The target is a glycosyltransferase family A protein from Pseudomonas aeruginosa.

Target sequence: MGVDVSILMPVYNEVLHLEEALQSISEQGEKLSIEVVCVDDFSTDGTWQLMEQLRNKYNFLKCYKNEKKGKNNAFNFAYERSSGGVVVLLAGDDKLVPNTLRARVDPVLDQDENFITLCKYL

Starting minibinder sequence: EDYSDIEKKEYKNEDGYYVIELINKKSGKKMTLRYEYDEDEDIYKNVVIEYEGKPVAKLDSISYESLDIIVNVLMYMLKKNQ

Predicted complex (target, then binder):
């Protein structure tokens, strides 16, 4: 079964917000096959340990440690590990509004090439 | 990461939009990112990304940090998918 959407999620010291971000994604997944490629960027606050724990709660969650510090490095690392036809960039302190991911990705899911969409809530 | 094989051009077009063109020098494949800048709010608005002339993403409003991240990821994708 193919993955429709890969969410690339760098995290750095997000122990307080990571679960909210993942919960917002879990509320999206109907009729979309989603993976979250979460990359820890050398956190010092227990974020990695939380990621390991949350992997048991969210079956779409893939957890990795970054190899070279930096948000851009973390996004690139996550991209290499992604298998989705569409790529979404979402930081670990960002949340999706319920039931909005489908609308943001539907226009590009029928494309022949991998694409990027950014879901940023200000 | 080495992006010497990606050509990056930045300019303001005749319609007043800011444009970033990314060209893979080996394949000739091109991505463009076009946006408006709102000086009062310090945000980047109406962002449109095209791949080979096809619109592939639209973003309403983003920060400079987000724009910078997007450009980096686009360069990486363009490099890896040649």
């Amino acid at each position: 079964m193919g993955v429709d959407v890969s969410i690339l999620m760098p995290v750095y010291n997000e122990v307080l917000h990571l679960e909210e971000a993942l919960q917002s994604i879990s509320e999206q997944g109907e009729k979309l096959s989603i993976e979250v490629v979460c990359v820890d960027d050398f956190s010092t606050d227990g974020t990695w340990q939380l990621m390991e724990q949350l992997r048991n709660k969210y079956n779409f969650l893939k957890c990795y440690k970054n190899e070279k510090k930096g948000k851009n490095n973390a996004f690139n690392f996550a991209y290499e590990r992604s298998s989705g036809g569409v790529v979404v960039l979402l930081a670990g302190d960002d949340k999706l509004v319920p039931n909005t991911l489908r609308a943001r990705v539907d226009p590009v899911l029928d494309q022949d090439e991998n694409f990027i969409t950014l879901c940023k809530y200000l | 990461e080495d992006y010497s094989d990606i050509e990056k051009k930045e300019y303001k077009n005749e319609d007043g939009y800011y444009v970033i063109e990314l060209i893979n020098k080996k394949s000739g494949k091109k991505m463009t990112l076009r946006y408006e800048y709102d000086e009062d709010e310090d945000i980047y608005k109406n962002v449109v990304i095209e791949y080979e002339g096809k619109p592939v993403a639209k973003l309403d409003s983003i920060s400079y940090e987000s724009l910078d991240i997007i450009v980096n990821v686009l360069m990486y994708m363009l490099k890896k998918n040649q």

All structures and binding outcomes described here are computed predictions, and none has been measured.

## Variant 1: Y51N, V56L, L74F, K80Y

Together, Y51N, V56L, L74F and K80Y are expected to reduce affinity sharply relative to the parent sequence, the best design at each stage and here the starting one. In the parent, binder Y51, V56 and L74 rest against target E113, F115 and I116 respectively, and binder K80 pairs with target E80. Tyrosine cannot keep that salt bridge, but the variant has no reliable modelled pose, so the cause remains open.

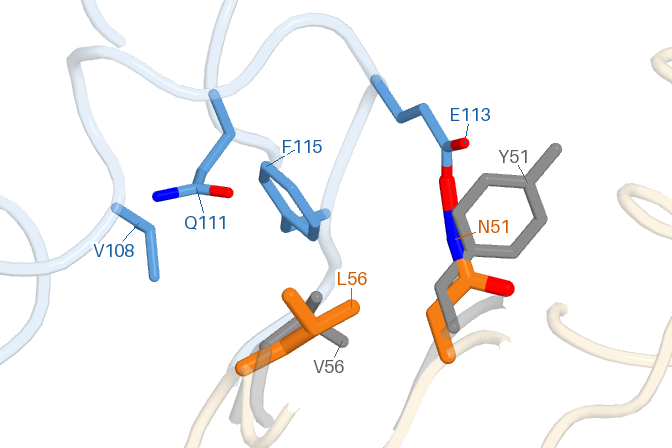
V56L and Y51N near target V108, Q111, E113 and F115, with old side chains gray, new ones orange and target residues blue. Throughout, dashed lines are the polar contacts of just the one model drawn; the text goes by what most predictions agree on, which may be fewer bonds.

## Variant 2: N13D

N13D is expected to leave affinity essentially unchanged. Neither asparagine nor aspartate at this position in the binder's first strand makes a lasting contact with the target. Although the pose shifts, the added charge appears to matter little, and the substitution is not kept.

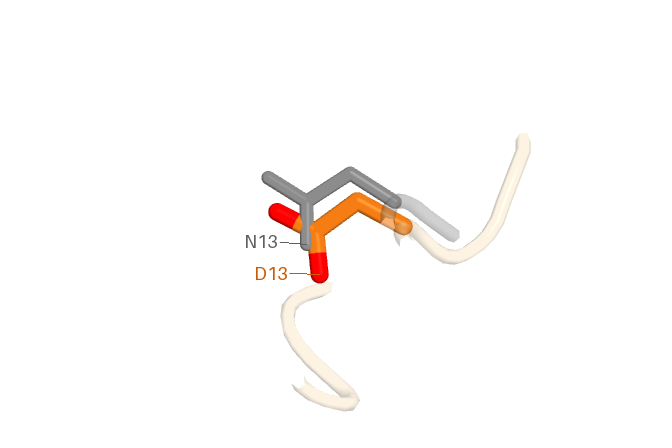
N13D, with no target residue close enough to be drawn.

## Variant 3: I69F, V73I, Y76N, M77I

The predicted effect of combining I69F, V73I, Y76N and M77I is negative. All four lie on the binder's helix, where I69 and V73 flank target F75, and Y76 and M77 meet target Y79. Asparagine is probably too short to replace the tyrosine's hydrogen bond to target E80, though the lack of a dependable pose leaves this untested. The parent sequence stays.

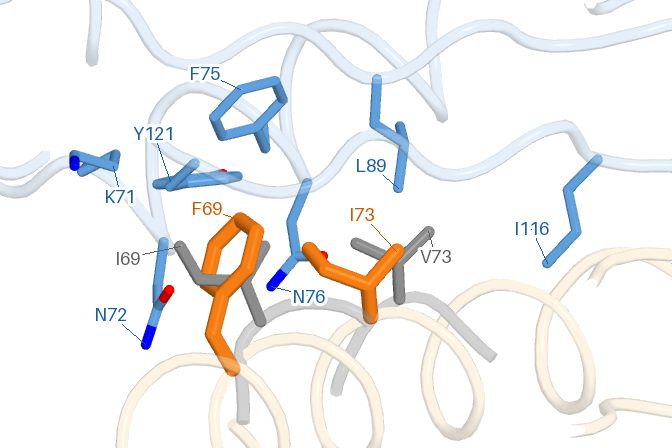
I69F and V73I near target K71, N72, F75, N76 and L89.

## Variant 4: I62Y, N72H, V73M, M77W

For I62Y, N72H, V73M and M77W, the predicted effect is strongly negative, and the set is discarded. Binder I62, in a loop, has no steady partner. On the helix, binder N72 hydrogen-bonds to target N76, V73 sits against target F75 and L89, and M77 spans target Y79 and N114 to I116. Enlarging all three helix residues may crowd the interface, but no clear pose emerges to confirm it.

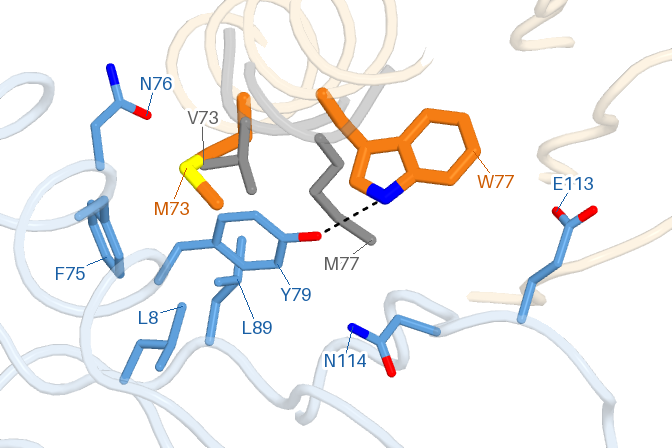
V73M and M77W near target F75, N76, Y79, L89 and N114.

## Variant 5: S66Y

S66Y makes no appreciable difference to predicted affinity. The serine, early in the binder's helix, has no consistent contact, whereas the longer tyrosine reaches the backbone of target L89 and forms a hydrogen bond. A new hydrogen bond need not be a net gain, since both partners must give up bonds to water. The parent sequence retains serine.

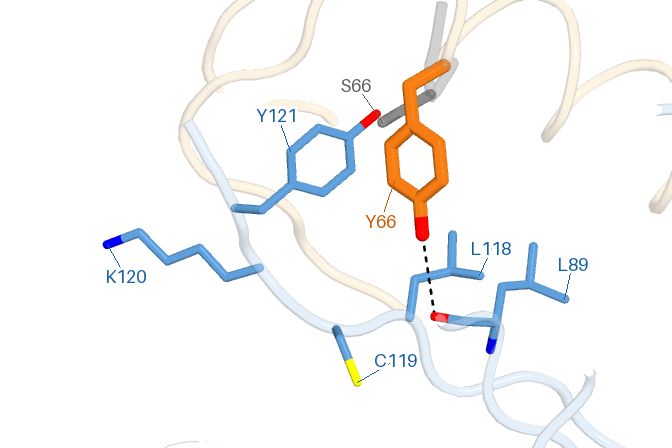
S66Y near target L89, L118, C119, K120 and Y121.

## Variant 6: N81G

With N81G, the predicted effect is neutral. Glycine at the end of the binder's helix removes a hydrogen bond to target Y79, and the bond between binder N72 and target N76 also disappears. These polar contacts seem to contribute little in this setting, but removing them brings no benefit, so N81 remains.

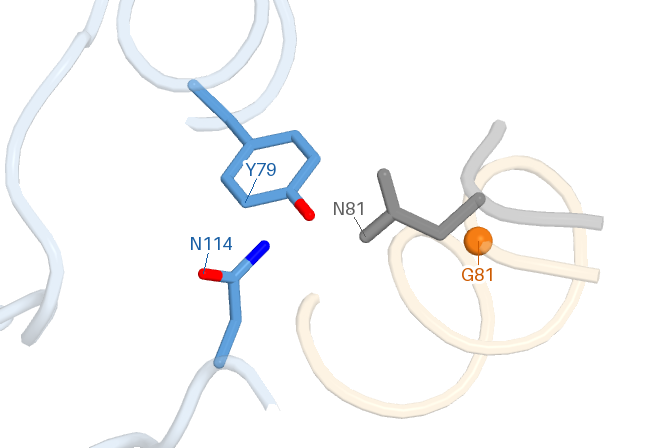
N81G near target Y79 and N114.

## Variant 7: K29I, K54L, L59I, N72V

A large reduction in affinity is expected from K29I, K54L, L59I and N72V, which are not retained. The two binder lysines only graze the target, at E113 and Q111 respectively, while binder L59 lies against target L118. Valine at binder position 72 cannot hydrogen-bond to target N76 and is less suited to a helix. The variant cannot be placed with confidence, so no single substitution can be blamed.

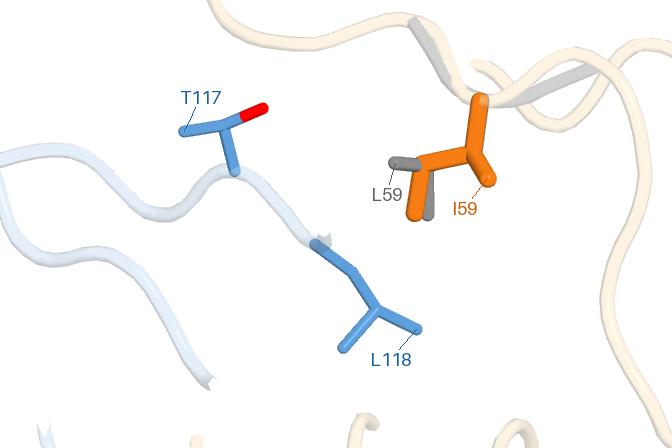
L59I near target T117 and L118, with the variant laid onto the earlier design's pose.

## Variant 8: I62V, I69R, L74F, M77D

I62V, I69R, L74F and M77D together have a strongly negative predicted effect and are dropped. Binder I62 has no regular contact, but I69, L74 and M77 cover largely nonpolar target surface, including F75, I116 and Y79. Burying arginine and aspartate there would be costly, and I69R also brings a positive charge toward target K71. Without a trustworthy pose, these explanations remain inferences.

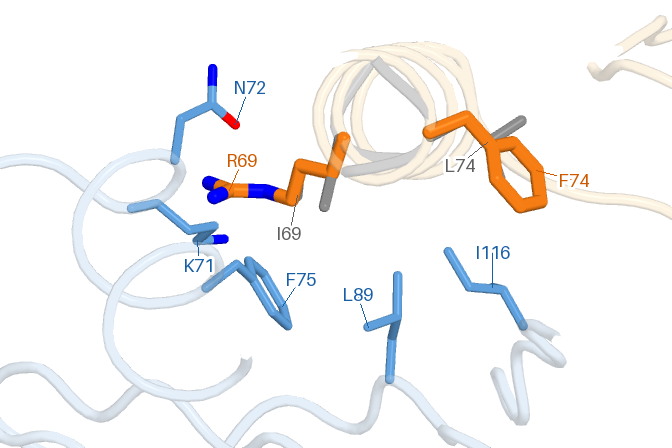
I69R and L74F near target K71, F75, L89 and I116, with the variant laid onto the earlier design's pose.

## Variant 9: Y3L, Y51K, L59F, N72F

The set Y3L, Y51K, L59F and N72F is expected to reduce affinity greatly, so the parent sequence stands. Binder Y3 and N72 both hydrogen-bond to target N76, which their nonpolar replacements cannot do. The other two substitutions alter strand residues that lie against target E113 and L118. The modelled placement is too uncertain to show which change matters.

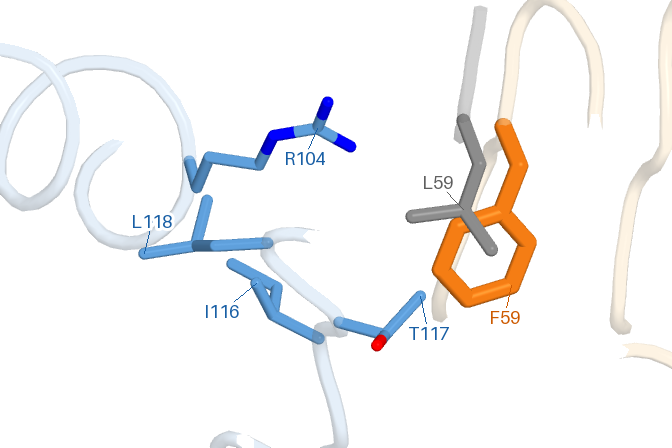
L59F near target R104, I116, T117 and L118.

## Variant 10: L59E

L59E is expected to enhance affinity. The leucine, on the binder's sixth strand, rests against target L118, whereas glutamate forms a salt bridge with target R104. This position is thus within reach of both a nonpolar and a positively charged side chain, and the charge pair appears to be the more valuable option. The variant becomes the parent sequence.

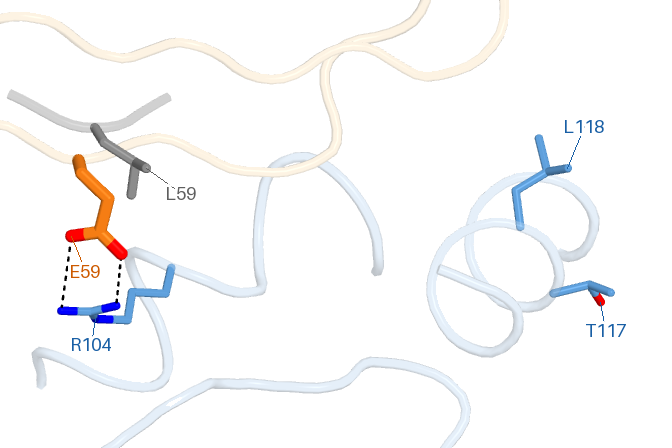
L59E near target R104, T117 and L118.

## Variant 11: P55G, E59L, I69F, N72S

Against the new parent, the predicted effect of P55G, E59L, I69F and N72S is negative. Restoring leucine removes the salt bridge to target R104, and glycine gives up a marginal contact with target V108. Binder F69 adds contacts with target N72 and L89, and binder S72 hydrogen-bonds to target N72, but the pose shifts and binder Y3 and N81 lose their hydrogen bonds. Undoing L59E plausibly accounts for part of the decline, and none of the four is kept.

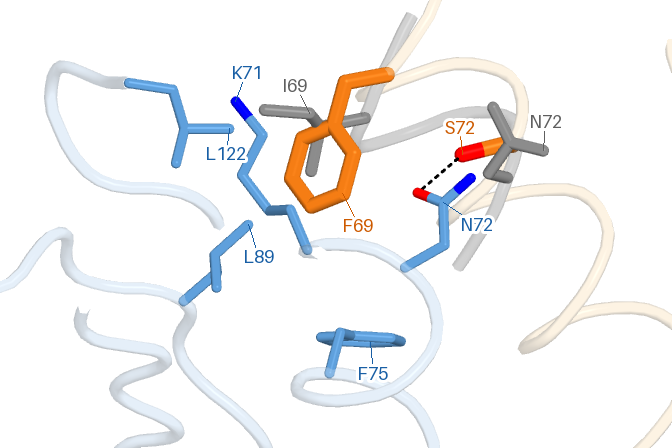
I69F and N72S near target K71, N72, F75 and L89.

## Variant 12: Y51V, K54L, Y64K, S66Y

Y51V, K54L, Y64K and S66Y are together expected to enhance affinity greatly. None of the four original residues has a steady contact in the current parent. Binder V51 and L54 now both lie against target F115, giving its ring nonpolar neighbours, and binder Y66 meets target Y121. Binder K64 remains without a partner.

Nearby, binder V56 gains a contact with target I116 and a backbone hydrogen bond to T117, and binder A57 settles against T117, although binder Y3 loses its bond to target N76. The gain may come from closer seating of the binder's strands along this target loop. No substitution can take sole credit, and S66Y alone was neutral in an earlier background. All four enter the parent sequence.

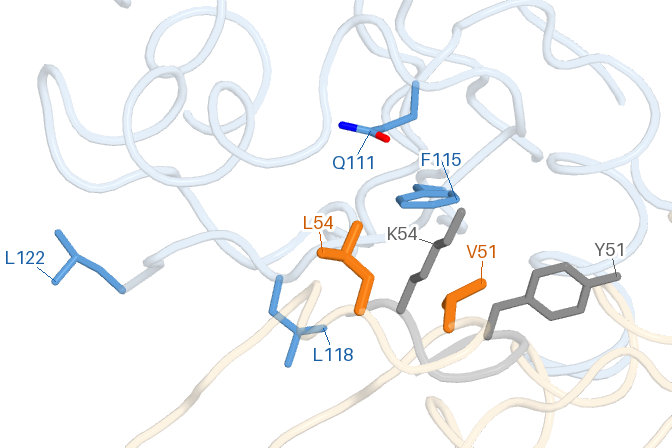
Y51V and K54L near target Q111, F115, L118 and L122.

## Variant 13: I69F

On its own, I69F is expected to reduce affinity. The isoleucine lies against target K71 and F75, whereas phenylalanine keeps K71 but trades F75 for target N72 and L89. Binder M77 gains contacts with target F75 and V87, yet the sixth strand loses those from V56 to target V108, A57 to target T117 and E59 to target R104. The larger ring probably reseats the helix at the strand's expense, consistent with the negative predictions for both earlier variants containing it. I69 is retained.

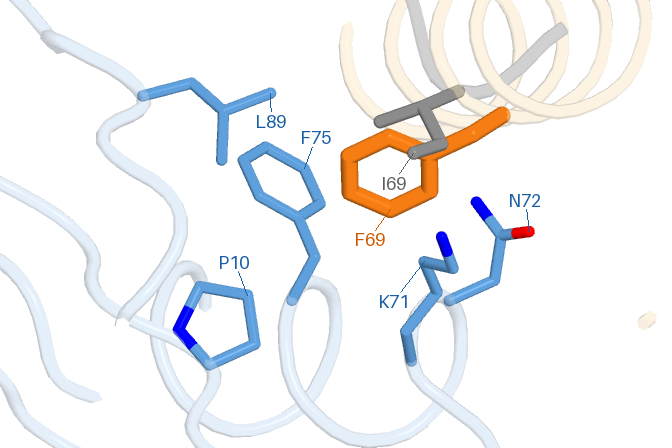
I69F near target P10, K71, N72, F75 and L89.

## Variant 14: V51Y, V56R, V73I, Y76R

The predicted effect is strongly negative for V51Y, V56R, V73I and Y76R. Binder positions 51 and 54 both lose target F115. Binder R56 still touches F115 and bonds to target Q111, but gives up V108, I116 and the backbone bond to T117. On the helix, binder I73 leaves target F75 and L89 for Y79 and I116, while binder R76 forms a salt bridge with target E80. The new polar contacts apparently cannot offset the disturbed packing, and the parent sequence is unchanged.

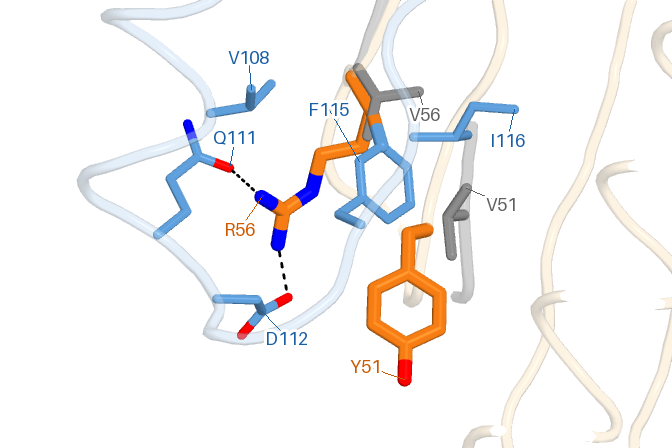
V56R and V51Y near target V108, Q111, D112, F115 and I116.

## Variant 15: V56I, K58I, V73P, M77I

Affinity is expected to fall steeply with V56I, K58I, V73P and M77I, and none is adopted. Binder K58 only brushes target R104, but V56, V73 and M77 all make nonpolar contacts, with partners including target F115, F75 and Y79 respectively. Proline lacks the backbone hydrogen that a helix needs and may distort the binder at position 73, although there is no reliable pose in which to check.

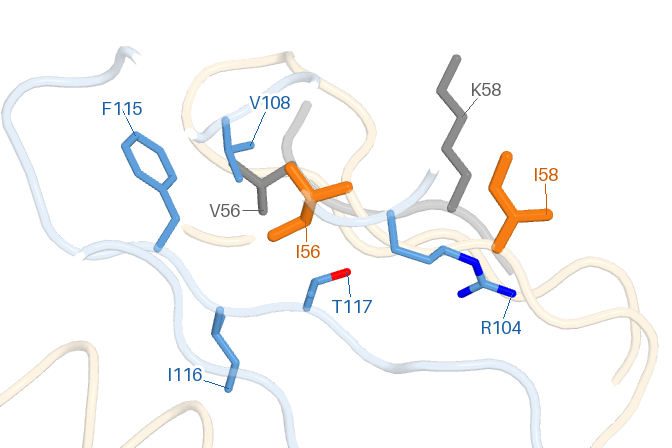
V56I and K58I near target R104, V108, F115, I116 and T117.

## Variant 16: V56F, E59D, I70M, V73H

Combining V56F, E59D, I70M and V73H is expected to reduce affinity substantially. Binder D59 preserves the salt bridge to target R104, and M70 still meets target L118. Binder F56, however, keeps only target F115, while binder I49 and A57 lose target L118 and T117 respectively. Binder H73 exchanges target F75 for Y79 and a hydrogen bond to N76. The two bulky valine replacements are plausible causes, though neither is isolated, and the parent sequence is kept.

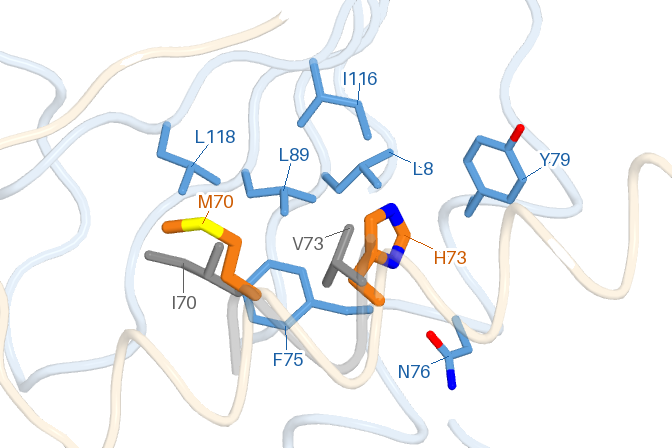
V73H and I70M near target F75, N76, Y79, L89 and L118.

## Variant 17: K58I, N72D, Y76N, M77L

K58I, N72D, Y76N and M77L have a strongly negative predicted effect and are set aside. Binder K58 is peripheral, whereas N72, Y76 and M77 line the target helix bearing N76, Y79 and E80. Y76N removes a broad aromatic surface, as in variant 3, but the absence of a credible pose prevents a firm explanation.

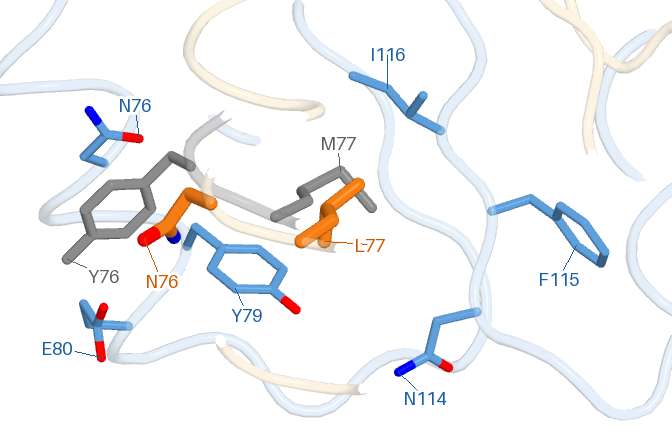
M77L and Y76N near target N76, Y79, E80, F115 and I116.

## The resulting design

The best design is variant 12, carrying Y51V, K54L, L59E, Y64K and S66Y. Its interface is modelled with confidence, and its predicted affinity is far higher than that of the starting design.

Final sequence: EDYSDIEKKEYKNEDGYYVIELINKKSGKKMTLRYEYDEDEDIYKNVVIEVEGLPVAKEDSISKEYLDIIVNVLMYMLKKNQ

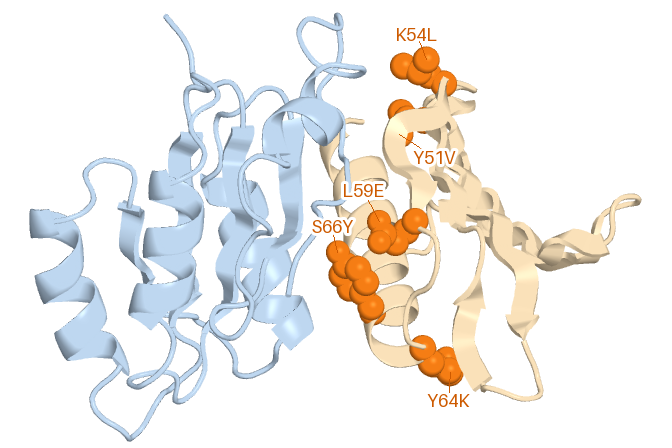
The whole final complex, with the target pale blue, the binder pale orange and side chains that differ from the start as orange spheres.

The predictions favor a binder whose strands fit closely along the target loop from F115 to L118. This calls for aliphatic side chains at binder positions 51, 54 and 56 around target F115, a backbone hydrogen bond from V56 to target T117, and binder I49 and A57 against target L118. An acidic residue at binder position 59, facing target R104, is the one gain traced to a single substitution.

On the binder's helix, the favored pattern is I69 and V73 against target F75, I70 against L118, L74 and M77 against I116, and Y76 and M77 against Y79. Around this nonpolar core, binder E65 and K80 pair with target K71 and E80, and Y66 meets target Y121. The hydrogen bonds from binder N72 and N81 appear less important.

The predictions argue most directly against phenylalanine at binder position 69. Larger residues at 56 and 73, charges in the nonpolar core, proline within the helix and replacement of Y76 also look unfavorable, although each was examined only alongside other substitutions.